Q: What surface does this nanobody cover on its target, the bacterial nucleoid-associated protein KGZ58_08070?

Target sequence: MSMPNMQQMMKQVQKMQKQMEKVQSELELKTLTVEVGGGAVKVTANGKQQILKIEIEKDVINPDDKEMLEDLVLAGVNKAHEEASKMASEEMSKATSGLVPNIPGLDMLGM

Starting nanobody: QVQLQESGGGLVQPGGSLRLSCAASGRALGILPMGWFRQAPGKGREFVASIIGKSGGTSYTDSVKGRFTISRDNAKNTMYLQMNNLKPEDTATYYCAIISIERSGGYLVPSIHWGQGTQVTVSS

Predicted complex (target, then binder):
Amino acid sequence: MSMPNMQQMMKQVQKMQKQMEKVQSELELKTLTVEVGGGAVKVTANGKQQILKIEIEKDVINPDDKEMLEDLVLAGVNKAHEEASKMASEEMSKATSGLVPNIPGLDMLGM
Amino acid sequence: QVQLQESGGGLVQPGGSLRLSCAASGRALGILPMGWFRQAPGKGREFVASIIGKSGGTSYTDSVKGRFTISRDNAKNTMYLQMNNLKPEDTATYYCAIISIERSGGYLVPSIHWGQGTQVTVSS
């Protein structure tokens, strides 16, 4: 197996970096919505983990129990962040798995 | 994060010699692909020499073969370029570069790291 020269490896790295930038831009436009409290609170986030929307059912807006609402919102935001992070990682891995350059020393990924 | 610092440049007469150093910090160089590039005024950055892999296989651009020697010292985390029989056309800013890869979550991020450069001027 012949080894790519330095310029070829740099070109392969730049190609993978460009694909990664493209995926990052696309992830900003991808959204997901999570629900907590049986749908009482819905939180929408994008693939860059930005929270875009919080929807709260009127039935859970109770001034005498703001702690429950705060807990539901907190749970929804945390879940949305976690799911958006998983989506972003999966999309990046899928889009770049075939572009990993053949670079000497990369086989040390088991490090 | 890896940082590279070149040194050893200067003003030298034709036929003279210089030894460039590229000291790395933040990460061991190991067997990562590494090399030297140069940029003359008004021109693009061009390849000069590389050292790649565990065996230390070297490559040179034609205009420096027989005059320049690339090497590395992993104990000092430093790459070198010995430049002999220097000519006016060797005048340029010399940059070292390495290629690395790091894991970010579930995927790999390859990177090219450049030094800030060291000036070599060959003039009578």

A: It covers a methionine-rich helical face running from target M6 to M20, a later helical stretch around S89 and M92, and a loop near the C-terminus that includes I103 and L106. Numbering is sequential along each chain, with no antibody scheme applied. The structures are computed, and each effect on binding is a model's assessment of the interface, not a measurement.

Q: What does P110I do in the binder's CDR3?

A: It is predicted to impair binding. Proline rests on target V13 and M16, with a backbone hydrogen bond to Q17. Isoleucine keeps all that and reaches target P101 and I103, though binder I31 and L108 lose their hold on the target loop. Proline's rigid ring may shape CDR3 in a way that extra hydrophobic contact cannot replace.

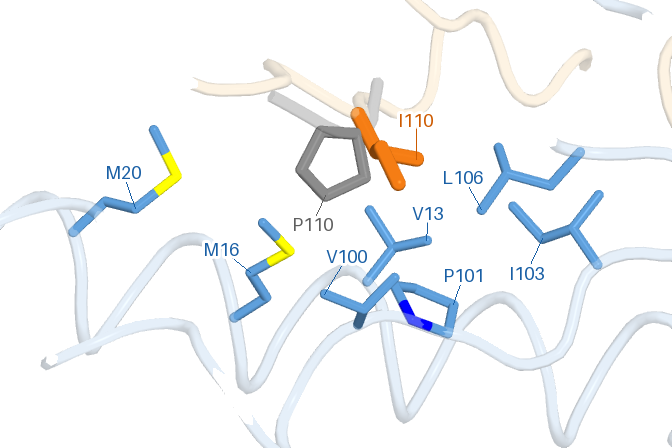
P110I with target V13, M16, P101 and I103, showing the old side chain in gray, the new one in orange and target residues in blue. The close-ups each come from a single predicted structure, whose polar contacts are dashed; some don't hold up in repeat predictions, and the text doesn't count them.

Q: And I112L, further along that loop?

A: The prediction is for impaired binding. Isoleucine lies against target M10 and V13, while leucine trades V13 for Q14. Binder G106 and Y107 also lose touch with target S89, so the different branching may nudge the loop off the later helix.

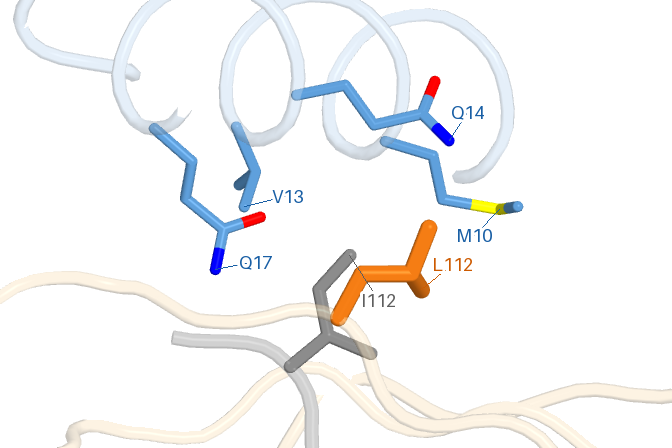
I112L beside target M10, V13, Q14 and Q17.

Q: How does I31V fare in CDR1?

A: Predicted binding is essentially unchanged. Isoleucine leans on target G105, and the shorter valine only grazes target P104, suggesting that this contact contributes little. The starting design remains the parent, the best so far and the basis for the next step.

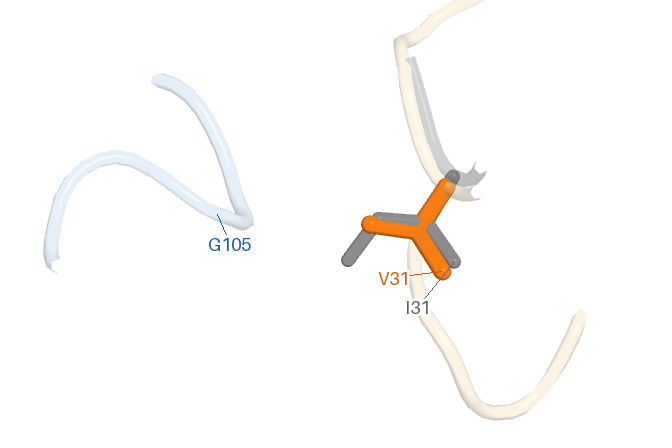
I31V near target G105.

Q: What about G35N, S111Q and I112V together?

A: This step is predicted to impair binding severely. In the parent, binder G35 in CDR1 brushes target M6, S111 brushes V13 and Q17, and I112 sits on M10 and V13. The variant has no reliable placement, so its contacts cannot be read and no single edit can be blamed.

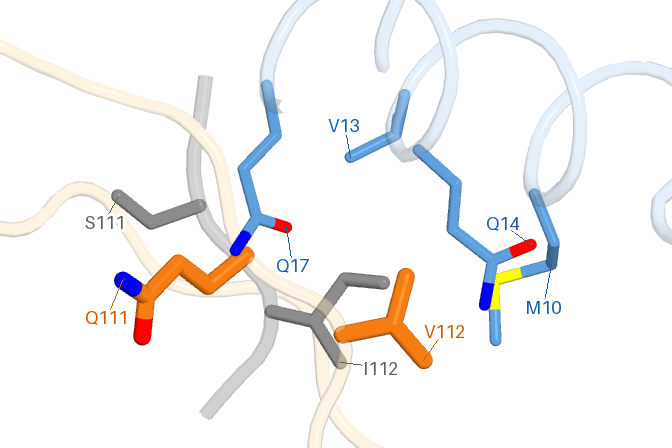
The I112V and S111Q edits with target M10, V13, Q14 and Q17.

Q: What happens with Y107S in CDR3?

A: Binding is predicted to suffer. The tyrosine spans target M20, S89, M92 and S93, linking the two helical stretches. Serine makes no lasting contact, and neighbouring binder G106 loses its hydrogen bond to target S89. A small polar side chain probably leaves the methionines uncovered.

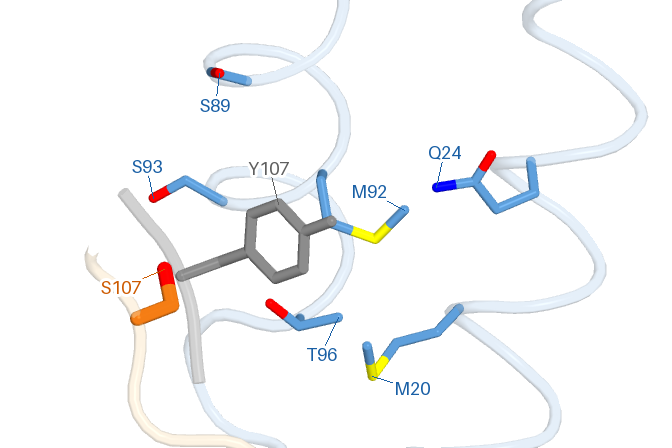
Y107S among target M20, S89, M92 and S93.

Q: How does the combination of I52S, I98R and I112S do?

A: The model predicts a large impairment of binding. Binder I52 in CDR2 normally covers target N5, M6, M9 and P104, I112 covers M10 and V13, and I98 in CDR3 has no consistent contact. The variant cannot be positioned with confidence. Replacing hydrophobic contacts with serines is a plausible cause, but the arginine could matter too.

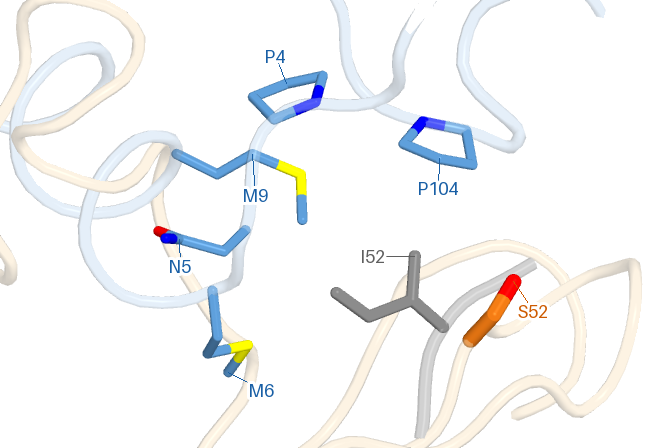
I52S with target N5, M6, M9 and P104, with the variant laid onto the earlier design's pose.

Q: What is the effect of P33G in CDR1?

A: It is expected to impair binding. Proline nestles against target M9 and I103, whereas glycine just skims M6. The binder shifts, with I31 and I52 slipping off the target loop and G106 losing its bond to target S89. The ring probably supplies both packing and stiffness.

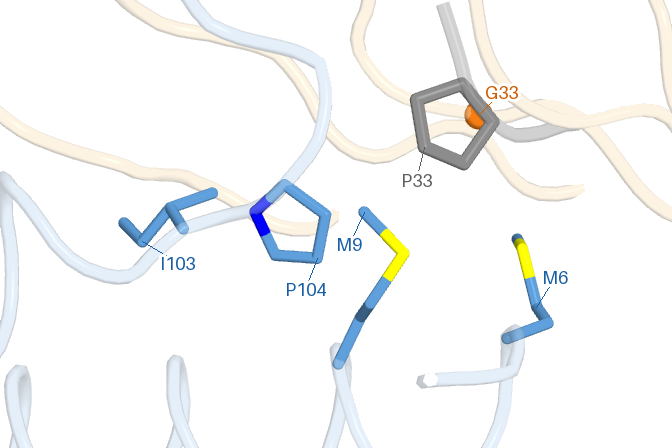
P33G alongside target M6, M9, I103 and P104.

Q: And P33M combined with I99L and I101V?

A: Predicted binding is heavily impaired. In the parent, binder P33 meets target M9 and I103, while in CDR3, I99 meets M6, M9, M10 and I103, and I101 meets target L106. The variant finds no dependable pose. All the replacements are hydrophobic, so shape may be the problem, but their effects cannot be separated.

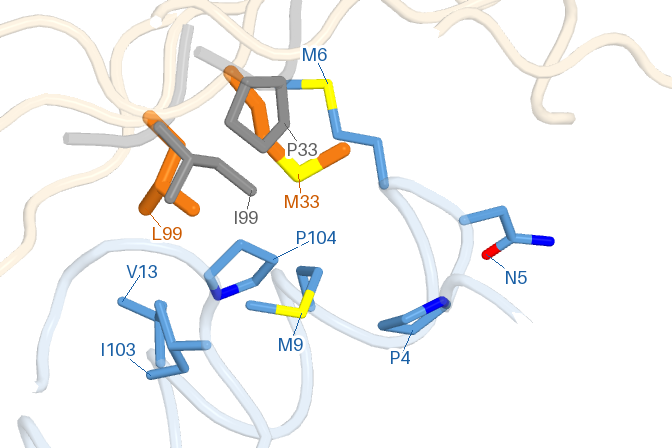
The I99L and P33M edits with target M6, M9, V13 and I103.

Q: What does the binder's G105A do in CDR3?

A: It makes no appreciable difference to predicted binding. Glycine hardly reaches target S89. Alanine's backbone forms a hydrogen bond to it, but binder G106 gives up its own, which looks like an even exchange. The parent stays the same.

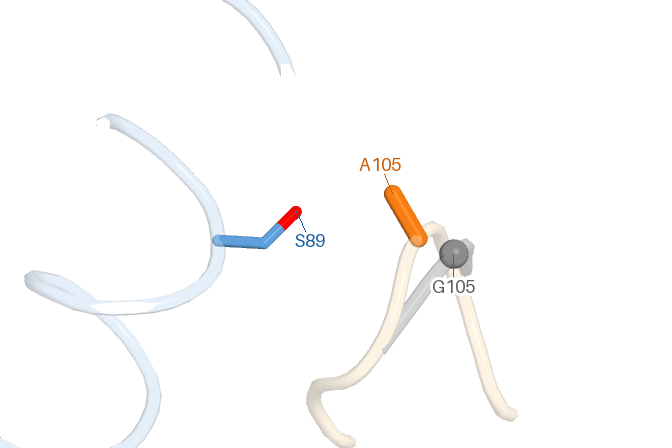
Binder G105A next to target S89.

Q: What about S50M in CDR2?

A: A large impairment of binding is predicted. Serine fits against target M6, and methionine extends to M9 as well. However, binder I52 loses M6, and G106 and Y107 lose target S89. The longer side chain seems to crowd this spot and displace other contacts.

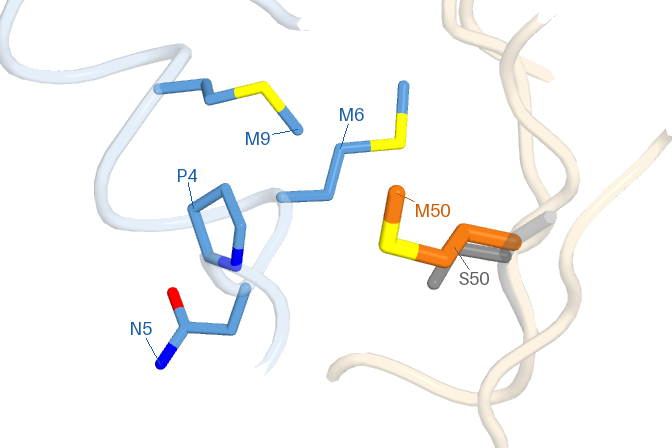
S50M with target P4, N5, M6 and M9.

Q: How does G106Q fare in the binder's CDR3?

A: It is predicted to improve binding. Glycine offers just a backbone hydrogen bond to target S89. Glutamine bonds with target Q49, S89 and the backbone of S85, its long reach and amide group suiting this polar patch. That apparently outweighs binder Y107 losing target S89 and S93, and binder L108 losing V100. This design becomes the parent.

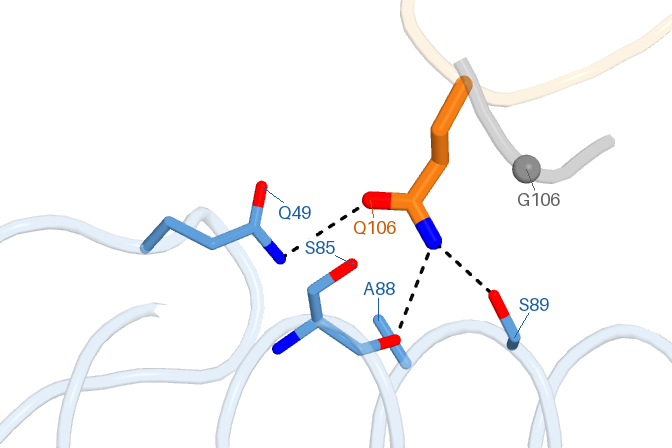
G106Q with target Q49, S85, A88 and S89, with the old binder laid onto the new pose.

Q: What does S111G do to that parent?

A: It impairs predicted binding. Serine and glycine alike only graze target V13 and Q17, so local contacts do not explain it. Binder E102 and S104 gain hydrogen bonds to target Q17 and Q24, but Q106 loses its bonds to Q49, S85 and S89. Glycine's flexibility may let CDR3 settle differently.

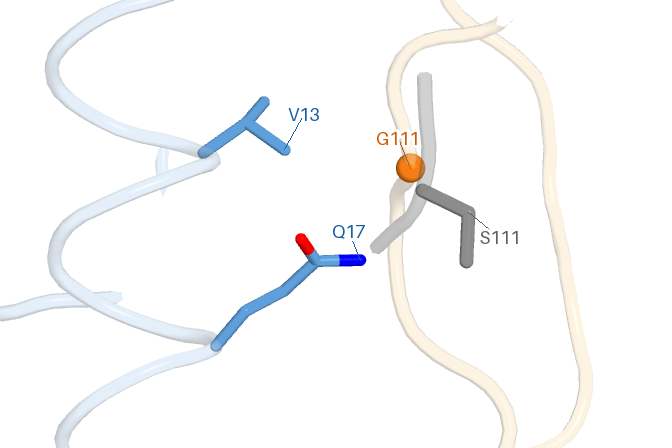
S111G beside target V13 and Q17.

Q: And Y107R?

A: Binding is predicted to be greatly impaired. In this parent the tyrosine rests on target M20, Q24 and M92. Arginine makes only glancing contact with S89, M92 and S93, and binder Q106 loses its bonds to target Q49 and S85. Taken with the serine result, this suggests that the site needs a broad hydrophobic surface, which a charged, flexible chain supplies poorly.

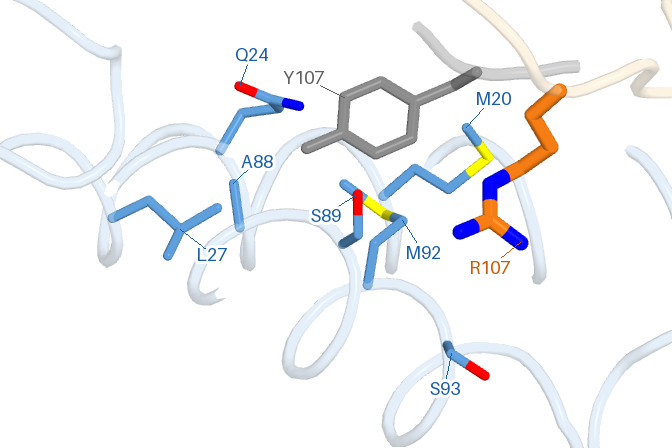
Y107R amid target M20, Q24, S89, M92 and S93.

Q: What comes of M34S, I99L and Y107F together?

A: Together they are predicted to improve binding. Binder position 34 in CDR1 only brushes target M6 either way. Leucine at 99 keeps target M9, M10 and I103 and exchanges M6 for V13. Phenylalanine at 107 keeps M20, Q24 and M92 and adds L27, A88 and S89, perhaps seating better without the hydroxyl. Binder S104 gains hydrogen bonds to target Q24, while P110 loses its bond to Q17.

No edit can be credited alone, and all three carry into the new parent. I99L also belongs to an earlier, poorly rated combination, so its effect may depend on its companions.

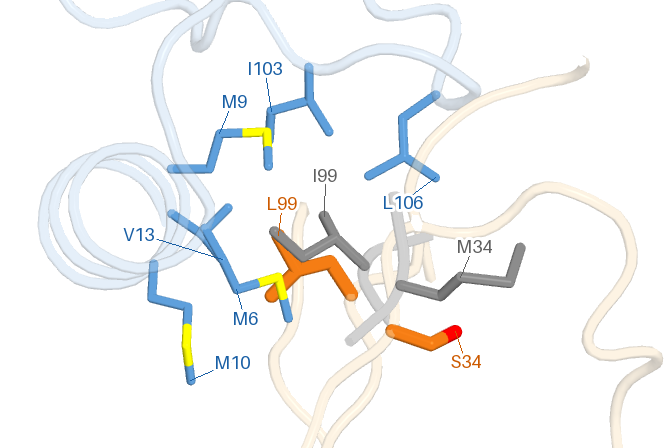
The I99L and M34S edits with target M6, M9, M10, V13 and I103.

Q: What about I31T, S34M and Q106G?

A: This set is predicted to impair binding. Threonine at binder 31 loosens the contact with target G105, and position 34 still barely meets M6. Glycine at 106 gives up the hydrogen bonds to target Q49, S85 and S89, while binder F107 loses S89 and S104 loses its side-chain bond to Q24. Given the earlier effect of G106Q alone, removing the glutamine is the likeliest cause, though this step does not isolate it.

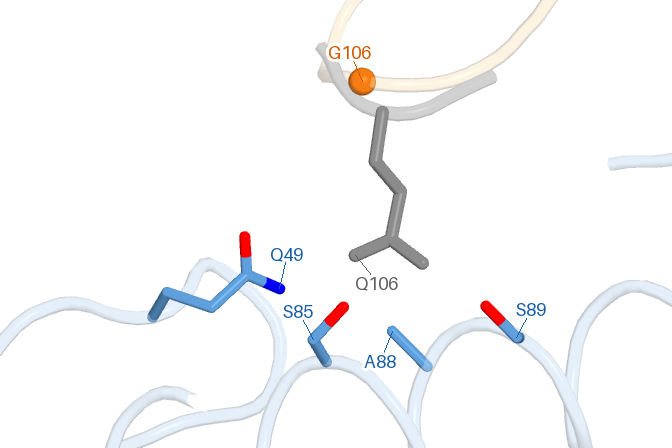
Q106G with target Q49, S85, A88 and S89.

Q: How does P110V do?

A: The model expects it to impair binding sharply. The parent's proline contacts target V13, M16 and M108, and with valine there is no trustworthy pose to inspect. Both valine and isoleucine are hydrophobic, so their results point toward proline's backbone constraint as the missing feature.

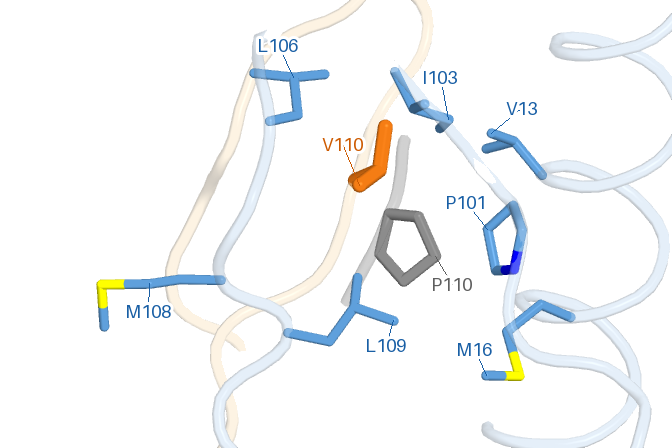
P110V with target V13, M16, P101, I103 and M108.

Q: Which design comes out best overall?

A: The one carrying M34S, I99L, G106Q and Y107F. It is predicted to bind better than the start, with moderate confidence in the modelled interface.

Final nanobody: QVQLQESGGGLVQPGGSLRLSCAASGRALGILPSGWFRQAPGKGREFVASIIGKSGGTSYTDSVKGRFTISRDNAKNTMYLQMNNLKPEDTATYYCAILSIERSGQFLVPSIHWGQGTQVTVSS

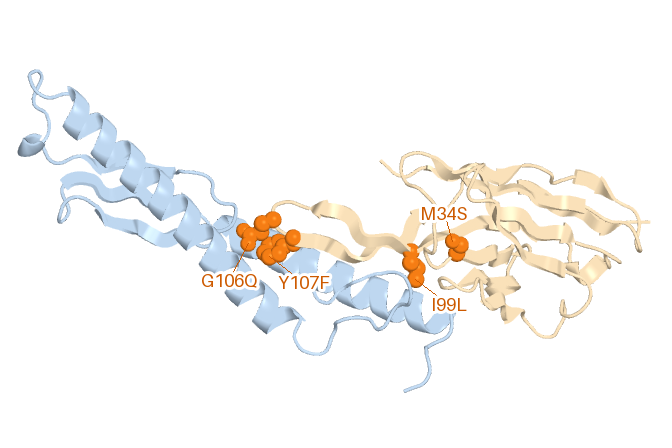
The whole final complex, with the target in pale blue, the binder in pale orange and the side chains that differ from the start as orange spheres.

Q: What does this target want from a binder?

A: The predictions favor closely fitted hydrophobic cover for target M6, M9, M10, V13 and I103. Binder P33, I52, L99 and I112 supply it, alongside framework F37, F47 and W114, although the framework contacts are untested. On the neighbouring surface they favor an aromatic ring at binder 107, against target M20 and M92, and glutamine at 106 to hydrogen-bond with target Q49, S85 and S89. They also favor proline at binder 33 and 110, and the small serine at 50.

Binder I31V and G105A appear tolerated. The changes to avoid, on these predictions, are bulk at 50, a small polar or charged residue at 107, glycine at 33 or 111, leucine at 112, and branched replacements for proline 110. An added contact is not enough by itself, since it can come at the cost of others across the interface.